The target was a phage regulatory CII family protein from Pseudomonas, possibly a single domain of it.

Target sequence: MSRMDLLPDAGQVLSLRQALYRAGRDYKGGVTALAHDMVLENDALQKKLKLDEERRWLNPDELEDVIRLTGSPLLLDAFMRPAAAVWYKPEPVAATQDA

Starting nanobody, numbered sequentially along the chain: QVQLVESGGGLVQAGGSLRLSCAASGFTAEIMATHWYRQAPGKEREWVAAISNYNGRTHYADSVKGRFTISRDNAKNTVYLQMNSLKPEDTAVYYCNVLLLPGPGNLPRYWGQGTQVTVSA

Structure prediction before any mutation:
């Protein structure tokens, strides 16, 4: 699989704000469930993930939690966009396989 | 597979205290967060409190704020719920629930079997 297979279709790389909105919306149970799983007050997370929010942002610890819980490829793509970079998930390396 | 064992429940008079424990054992998957829930007979299960494994954030239901404290002892892989100023309304079976760090597929969630807390007048 080439690196190009990890990129979204042309014109589909979201802004970080758009990707965060989508990650929260698409989480099973929505942003309410995501906040619960992050051990964060629901109203606080709802405000930080609104599509039209311009001032409130996740702090780094909260962003890490969103990444852990959602695994959103769109969020990872958006995060790499400022560097013109891509991402991949490495496979575990099996140095020996004798059981 | 994670195995969760709650302990510390019992009978206590109103105004008293109990400390519940949730001891996790089993697989090496990382716990993302531990939650306490409770369920009184004939009522829906109610969320009580939670603690995050990665940053120590805590959050409490309004009904228990100021009376209950959740904490974690990483050396023992155990989460505690210190319950002070207990009221008859706190009578319930208390369950711990863990959310494991995602692997391929869905996020796994595991429940303990529960421990009974009874608060008499």
């Amino acid at each position: 699989m080439s690196r190009m297979d990890l990129l979204p279709d042309a014109g589909q790389v979201l802004s970080l704000r758009q990707a965060l909105y989508r990650a929260g919306r698409d989480y099973k149970g929505g942003v309410t469930a995501l906040a619960h799983d992050m051990v964060l007050e629901n109203d606080a997370l709802q405000k930080k993930l609104k599509l039209d929010e311009e001032r409130r942002w996740l702090n780094p610890d909260e962003l890490e939690d969103v990444i852990r819980l959602t695994g959103s490829p769109l969020l990872l793509d958006a995060f790499m966009r400022p560097a013109a970079a891509v991402w991949y998930k490495p496979e575990p390396v099996a140095a020996t396989q004798d059981a | 597979q994670v195995q969760l064992v709650e302990s510390g429940g019992g009978l206590v008079q109103a105004g008293g205290s109990l400390r519940l424990s949730c001891a996790a054992s089993g697989f090496t998957a990382e716990i993302m967060a531990t939650h306490w829930y409770r369920q009184a007979p004939g009522k829906e299960r109610e969320w009580v409190a939670a603690i995050s494994n990665y940053n120590g954030r805590t959050h409490y239901a309004d009904s228990v704020k100021g009376r209950f404290t959740i904490s974690r002892d990483n050396a023992k892989n155990t989460v505690y719920l210190q319950m002070n100023s207990l009221k008859p309304e706190d009578t319930a079976v208390y369950y711990c629930n863990v959310l494991l760090l995602p692997g391929p597929g869905n996020l796994p969630r595991y429940w303990g079997q529960g421990t009974q807390v009874t608060v008499s007048a």

All structures and binding outcomes here came from computational prediction, and none was measured.

## Step 1: position 107

The binder was changed by p.Leu107Ile in CDR3, with no net effect on predicted binding. Leucine had rested against target Tyr27, and isoleucine kept that contact while also reaching Leu69. The two hydrophobic side chains appeared interchangeable, and the starting design remained the current lead.

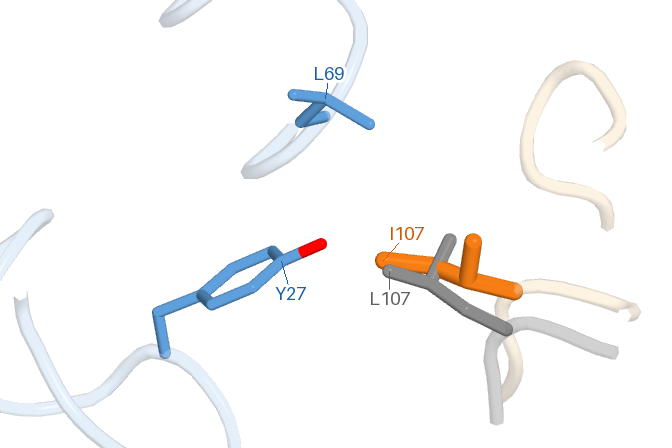
Close-up of p.Leu107Ile with target Tyr27 and Leu69, showing the old side chain in gray, the new one in orange and target residues in blue. Dashes in these pictures mark polar contacts in a single prediction; the text counts only contacts that most of the models share.

## Step 2: positions 33 and 101

With p.Ala33Ile + p.Leu101Phe, the binder was predicted to be poorer than the current lead. In CDR1, Ala33 had only grazed target Asp37 and Val39, whereas isoleucine sat against Val39. In CDR3, Phe101 met target Arg68 as leucine had. However, binder Tyr37 lost its hydrogen bond to target His36, and binder Ser52 lost touch with Val39. The added bulk may have disturbed the fit, though neither mutation could be blamed individually.

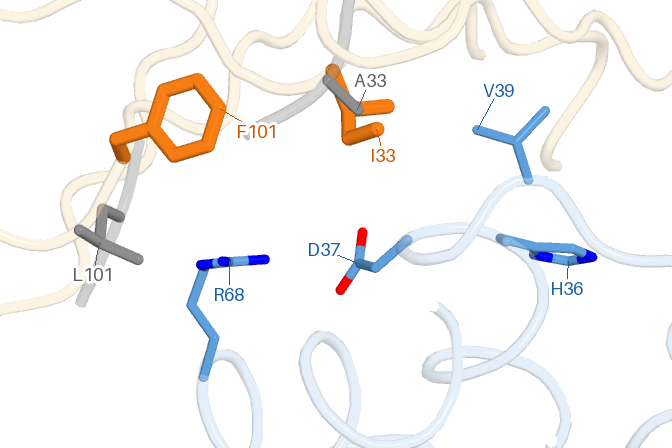
Close-up of p.Ala33Ile + p.Leu101Phe with target His36, Asp37, Val39 and Arg68.

## Step 3: position 107

Given p.Leu107Val, the binder was expected to bind no differently, and the current lead stood. Like isoleucine, valine kept leucine's contact with target Tyr27 and added Leu69, suggesting that a smaller hydrophobic side chain sufficed.

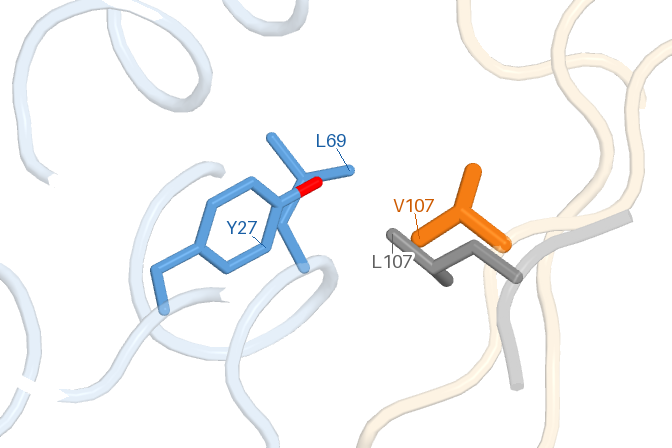
Close-up of p.Leu107Val with target Tyr27 and Leu69.

## Step 4: positions 30 and 103

With p.Glu30Ser + p.Gly103Ser, predicted binding rose, and this design became the current lead. Neither position 30 in CDR1 nor position 103 in CDR3 touched the target consistently, before or after. Binder Arg57 gained a contact with target Leu40, but the contacts did not really explain the improvement, and the mutations were not tested separately.

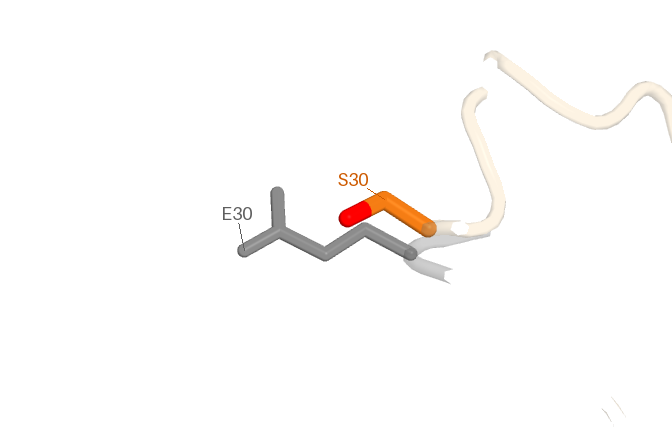
Close-up of p.Glu30Ser, with no target residue near enough to be drawn.

## Step 5: position 50

Introduced into the current lead, p.Ala50Ile produced a large loss in predicted binding. The CDR2 alanine had fitted against target Val39, and with isoleucine the complex could not be modelled reliably. There was probably too little room for a larger, branched side chain.

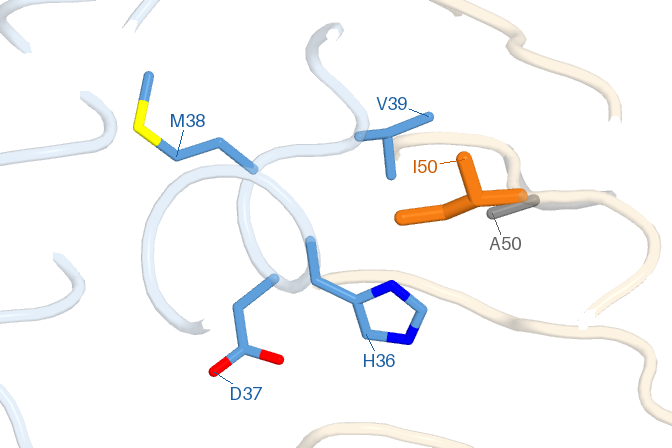
The p.Ala50Ile variant laid onto the earlier design's pose, with target His36, Asp37, Met38 and Val39.

## Step 6: position 59

The mutation p.His59Met in CDR2 had no net effect on computed binding and was not kept. Histidine had lain against target Val39 and Glu41. Methionine held both and added Leu40, while binder Arg57 gave up its own Leu40 contact, so the gain may simply have been offset.

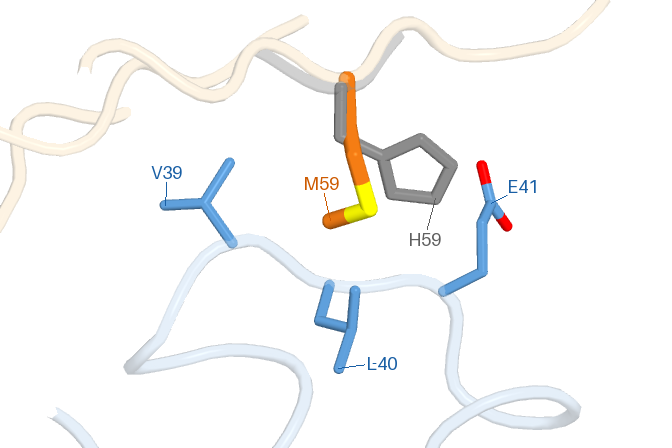
Close-up of p.His59Met with target Val39, Leu40 and Glu41.

## Step 7: positions 52 and 54

Carrying p.Ser52Lys + p.Tyr54His in CDR2, the binder was predicted to be far poorer than the current lead. Lys52 traded serine's contact with target Val39 for a salt bridge to Asp65. His54 lost tyrosine's contact with target Arg68 and only brushed Asp61. The binder shifted, and its His35 and Tyr37 lost their hydrogen bonds to target His36. The new salt bridge apparently could not compensate, though each mutation's share was unclear.

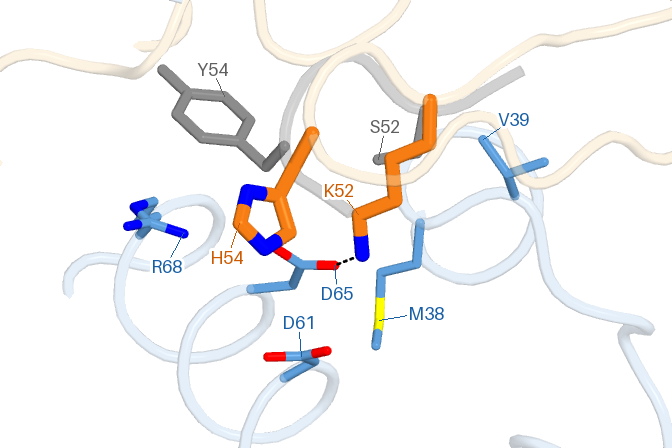
Close-up of p.Ser52Lys + p.Tyr54His with target Met38, Val39, Asp61, Asp65 and Arg68.

## Step 8: position 52

Given p.Ser52Leu, the binder was expected to bind much worse. Leucine touched target Val39 as serine had, but its neighbors rearranged. Binder Asn55 lost its hydrogen bond to target Asp65, and binder Tyr54 left Arg68 to bond with Asp65 instead. A bulky nonpolar group seemed to upset this polar cluster.

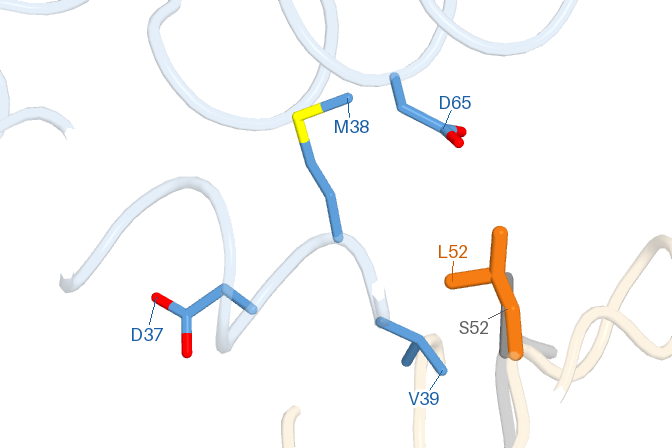
Close-up of p.Ser52Leu with target Asp37, Met38, Val39 and Asp65.

## Step 9: position 54

With p.Tyr54Lys, predicted binding dropped. The tyrosine ring had lain against target Arg68. Lysine formed a salt bridge with Asp65, but brought its positive charge close to that arginine, where repulsion was plausible. The hydrogen bonds from binder His35 and Tyr37 to target His36, and from binder Asn55 to Asp65, also disappeared.

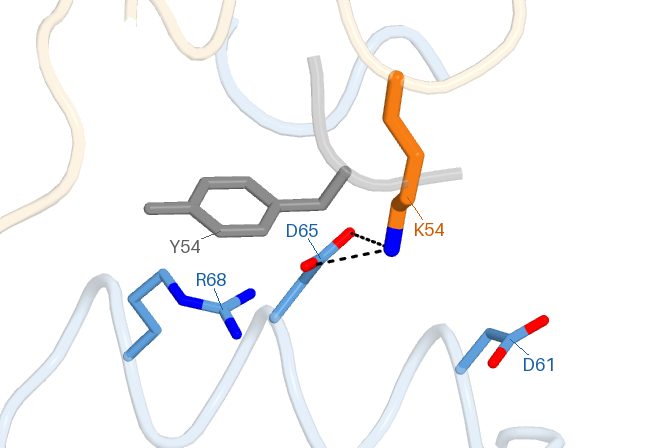
Close-up of p.Tyr54Lys with target Asp61, Asp65 and Arg68.

## Step 10: positions 54 and 104

Introduced together, p.Tyr54Trp + p.Pro104Gln produced a loss in modelled binding. Tryptophan preserved the aromatic contact with target Arg68, while glutamine in CDR3 gave up proline's contact with target Gly71. Either the larger ring or the loss of proline's contact and rigidity could have been responsible.

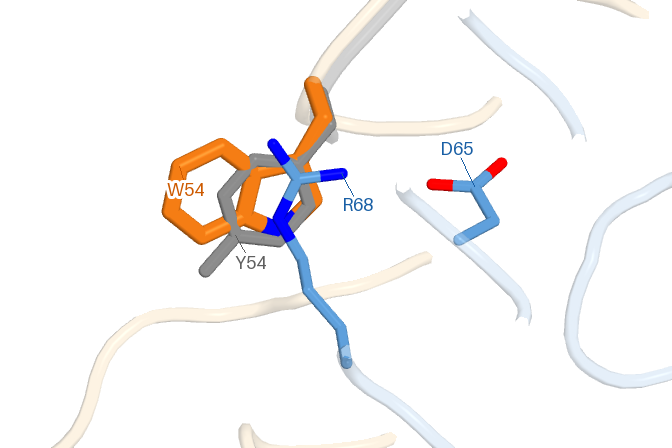
Close-up of p.Tyr54Trp with target Asp65 and Arg68.

## Step 11: positions 54 and 57

The binder was changed by p.Tyr54Asp + p.Arg57Met, and predicted binding was severely impaired. Asp54 lost the contact with target Arg68 despite its complementary charge. Arg57 in CDR2 had formed a salt bridge with target Asp65, hydrogen-bonded to the Met38 backbone and leaned on Val39 and Leu40, whereas methionine merely skimmed Val39. The pose moved, and the hydrogen bonds to target His36 broke. Arginine's polar interactions looked important, but this pair did not isolate them.

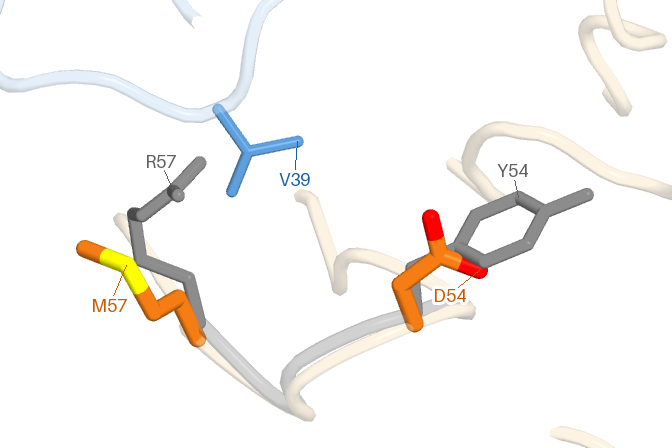
Close-up of p.Arg57Met + p.Tyr54Asp with target Val39, the old binder laid onto the new pose.

## Step 12: position 50

With p.Ala50Gly, the binder was predicted to be on par with the current lead, which was retained. Alanine's contact with target Val39 faded to a light touch, and binder His35 lost its hydrogen bond to target His36. Taken with the isoleucine result, this suggested that staying small mattered more than the methyl group's contact.

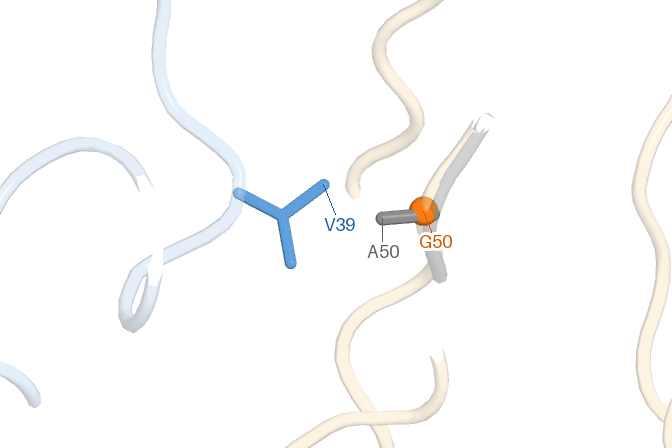
Close-up of p.Ala50Gly with target Val39.

## Step 13: position 55

Given p.Asn55Asp in CDR2, the binder was expected to bind far worse. Asparagine had hydrogen-bonded to target Asp65, while aspartate made no lasting contact. Replacing an amide donor with a negative charge probably turned attraction into repulsion. Binder Tyr54 also left target Arg68, and the hydrogen bonds to target His36 were lost.

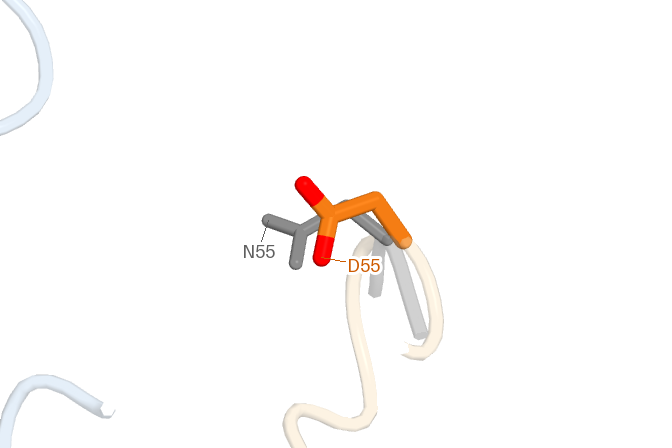
Close-up of p.Asn55Asp, the old binder laid onto the new pose, with no target residue near enough to be drawn.

## Step 14: position 32

With p.Met32Glu in CDR1, computed binding fell sharply. Methionine had nestled against target Asp65 and Leu69. Glutamate kept Leu69 and formed a salt bridge with Arg68, and new hydrogen bonds appeared from binder Tyr54 and Gly105. However, the bonds to target His36 and the one from binder Asn55 to Asp65 broke. A carboxylate was probably unwelcome so near Asp65, in a spot that suited a nonpolar chain.

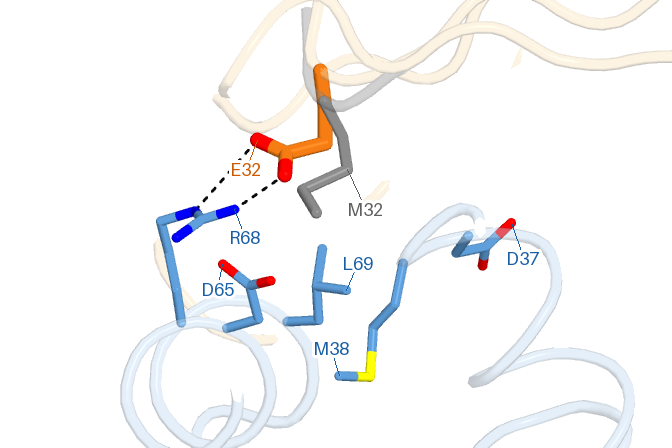
Close-up of p.Met32Glu with target Asp37, Met38, Asp65, Arg68 and Leu69.

## Step 15: positions 101 and 109

Introduced into CDR3, p.Leu101Ala + p.Arg109Ser produced a large loss in predicted binding. Leu101 had covered target Arg68 and Leu69, and Arg109 had formed a salt bridge with target Asp37. Neither shorter replacement held a contact, and binder Leu107 slipped off target Tyr27. The loop seemed to have lost much of its grip, though the cost of each mutation was unknown.

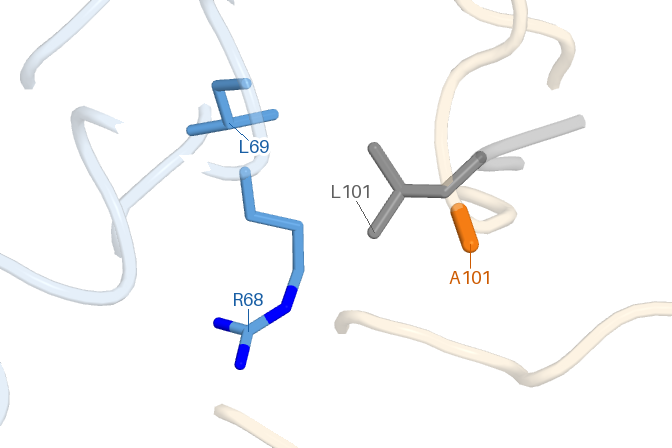
Close-up of p.Leu101Ala with target Arg68 and Leu69.

## Step 16: position 52

The binder was changed by p.Ser52Asn, which enhanced predicted binding and gave a new current lead. Asparagine kept serine's contact with target Val39 and added hydrogen bonds to the Met38 backbone and to Asp65. Binder Met32 also came against Met38. The amide apparently reached polar partners that serine had not, and that leucine could not bond with.

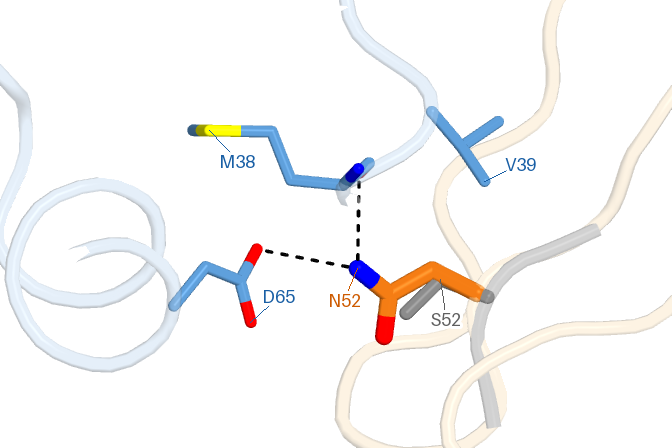
Close-up of p.Ser52Asn with target Met38, Val39 and Asp65.

## Step 17: position 52

With p.Asn52Ile, the binder was predicted to be far poorer than the current lead. Isoleucine still touched target Val39 but could not make asparagine's hydrogen bonds to Met38 and Asp65. As with leucine, binder Asn55 lost its bond to Asp65 and Tyr54 took one up. This supported the inference that the position needed a compact polar side chain.

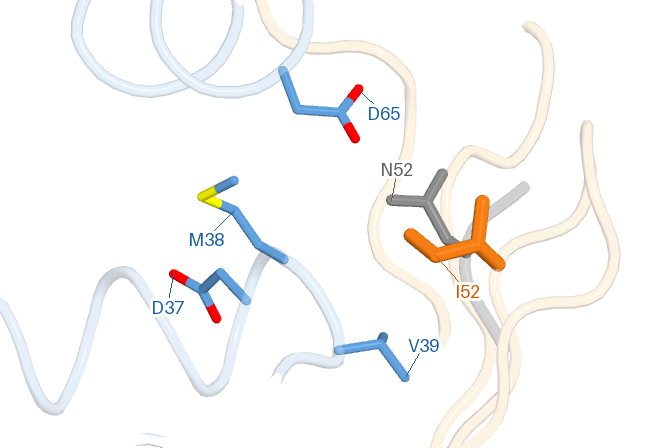
Close-up of p.Asn52Ile with target Asp37, Met38, Val39 and Asp65.

## Final design

The best design came from step 16 and carried p.Glu30Ser + p.Ser52Asn + p.Gly103Ser. It was predicted to bind far better than the starting nanobody, with a confidently modelled interface.

Final sequence: QVQLVESGGGLVQAGGSLRLSCAASGFTASIMATHWYRQAPGKEREWVAAINNYNGRTHYADSVKGRFTISRDNAKNTVYLQMNSLKPEDTAVYYCNVLLLPSPGNLPRYWGQGTQVTVSA

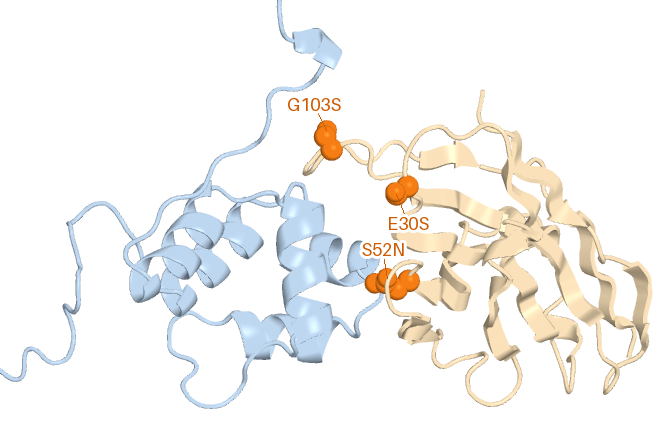
The whole final complex, with the target in pale blue, the binder in pale orange and side chains that differ from the start as orange spheres.

## What the predictions favored

The predictions favored a polar CDR2 cluster around target Asp65 and the Met38 backbone: compact amides at binder positions 52 and 55, and arginine at 57. They also favored a small residue at 50 against target Val39, nonpolar methionine at 32, and tyrosine at 54 against target Arg68.

Binder His35, Tyr37 and Trp47 held target His36, and hydrogen bonds there were often missing in poorer designs. In CDR3, Leu101 met target Arg68, Pro104 met Gly71 and Arg109 paired with Asp37. These three, like Arg57, were only changed in paired mutations, so their individual importance remained uncertain. Position 59 tolerated methionine, and 107 accepted leucine, isoleucine or valine. The serines at 30 and 103 were favored as a pair, for unclear reasons.

The predictions argued against bulk at 50, branched hydrophobic residues at 52, negative charge at 32 or 55, and lysine at 54. New salt bridges did not improve predicted binding when the existing hydrogen bonds were lost along the way.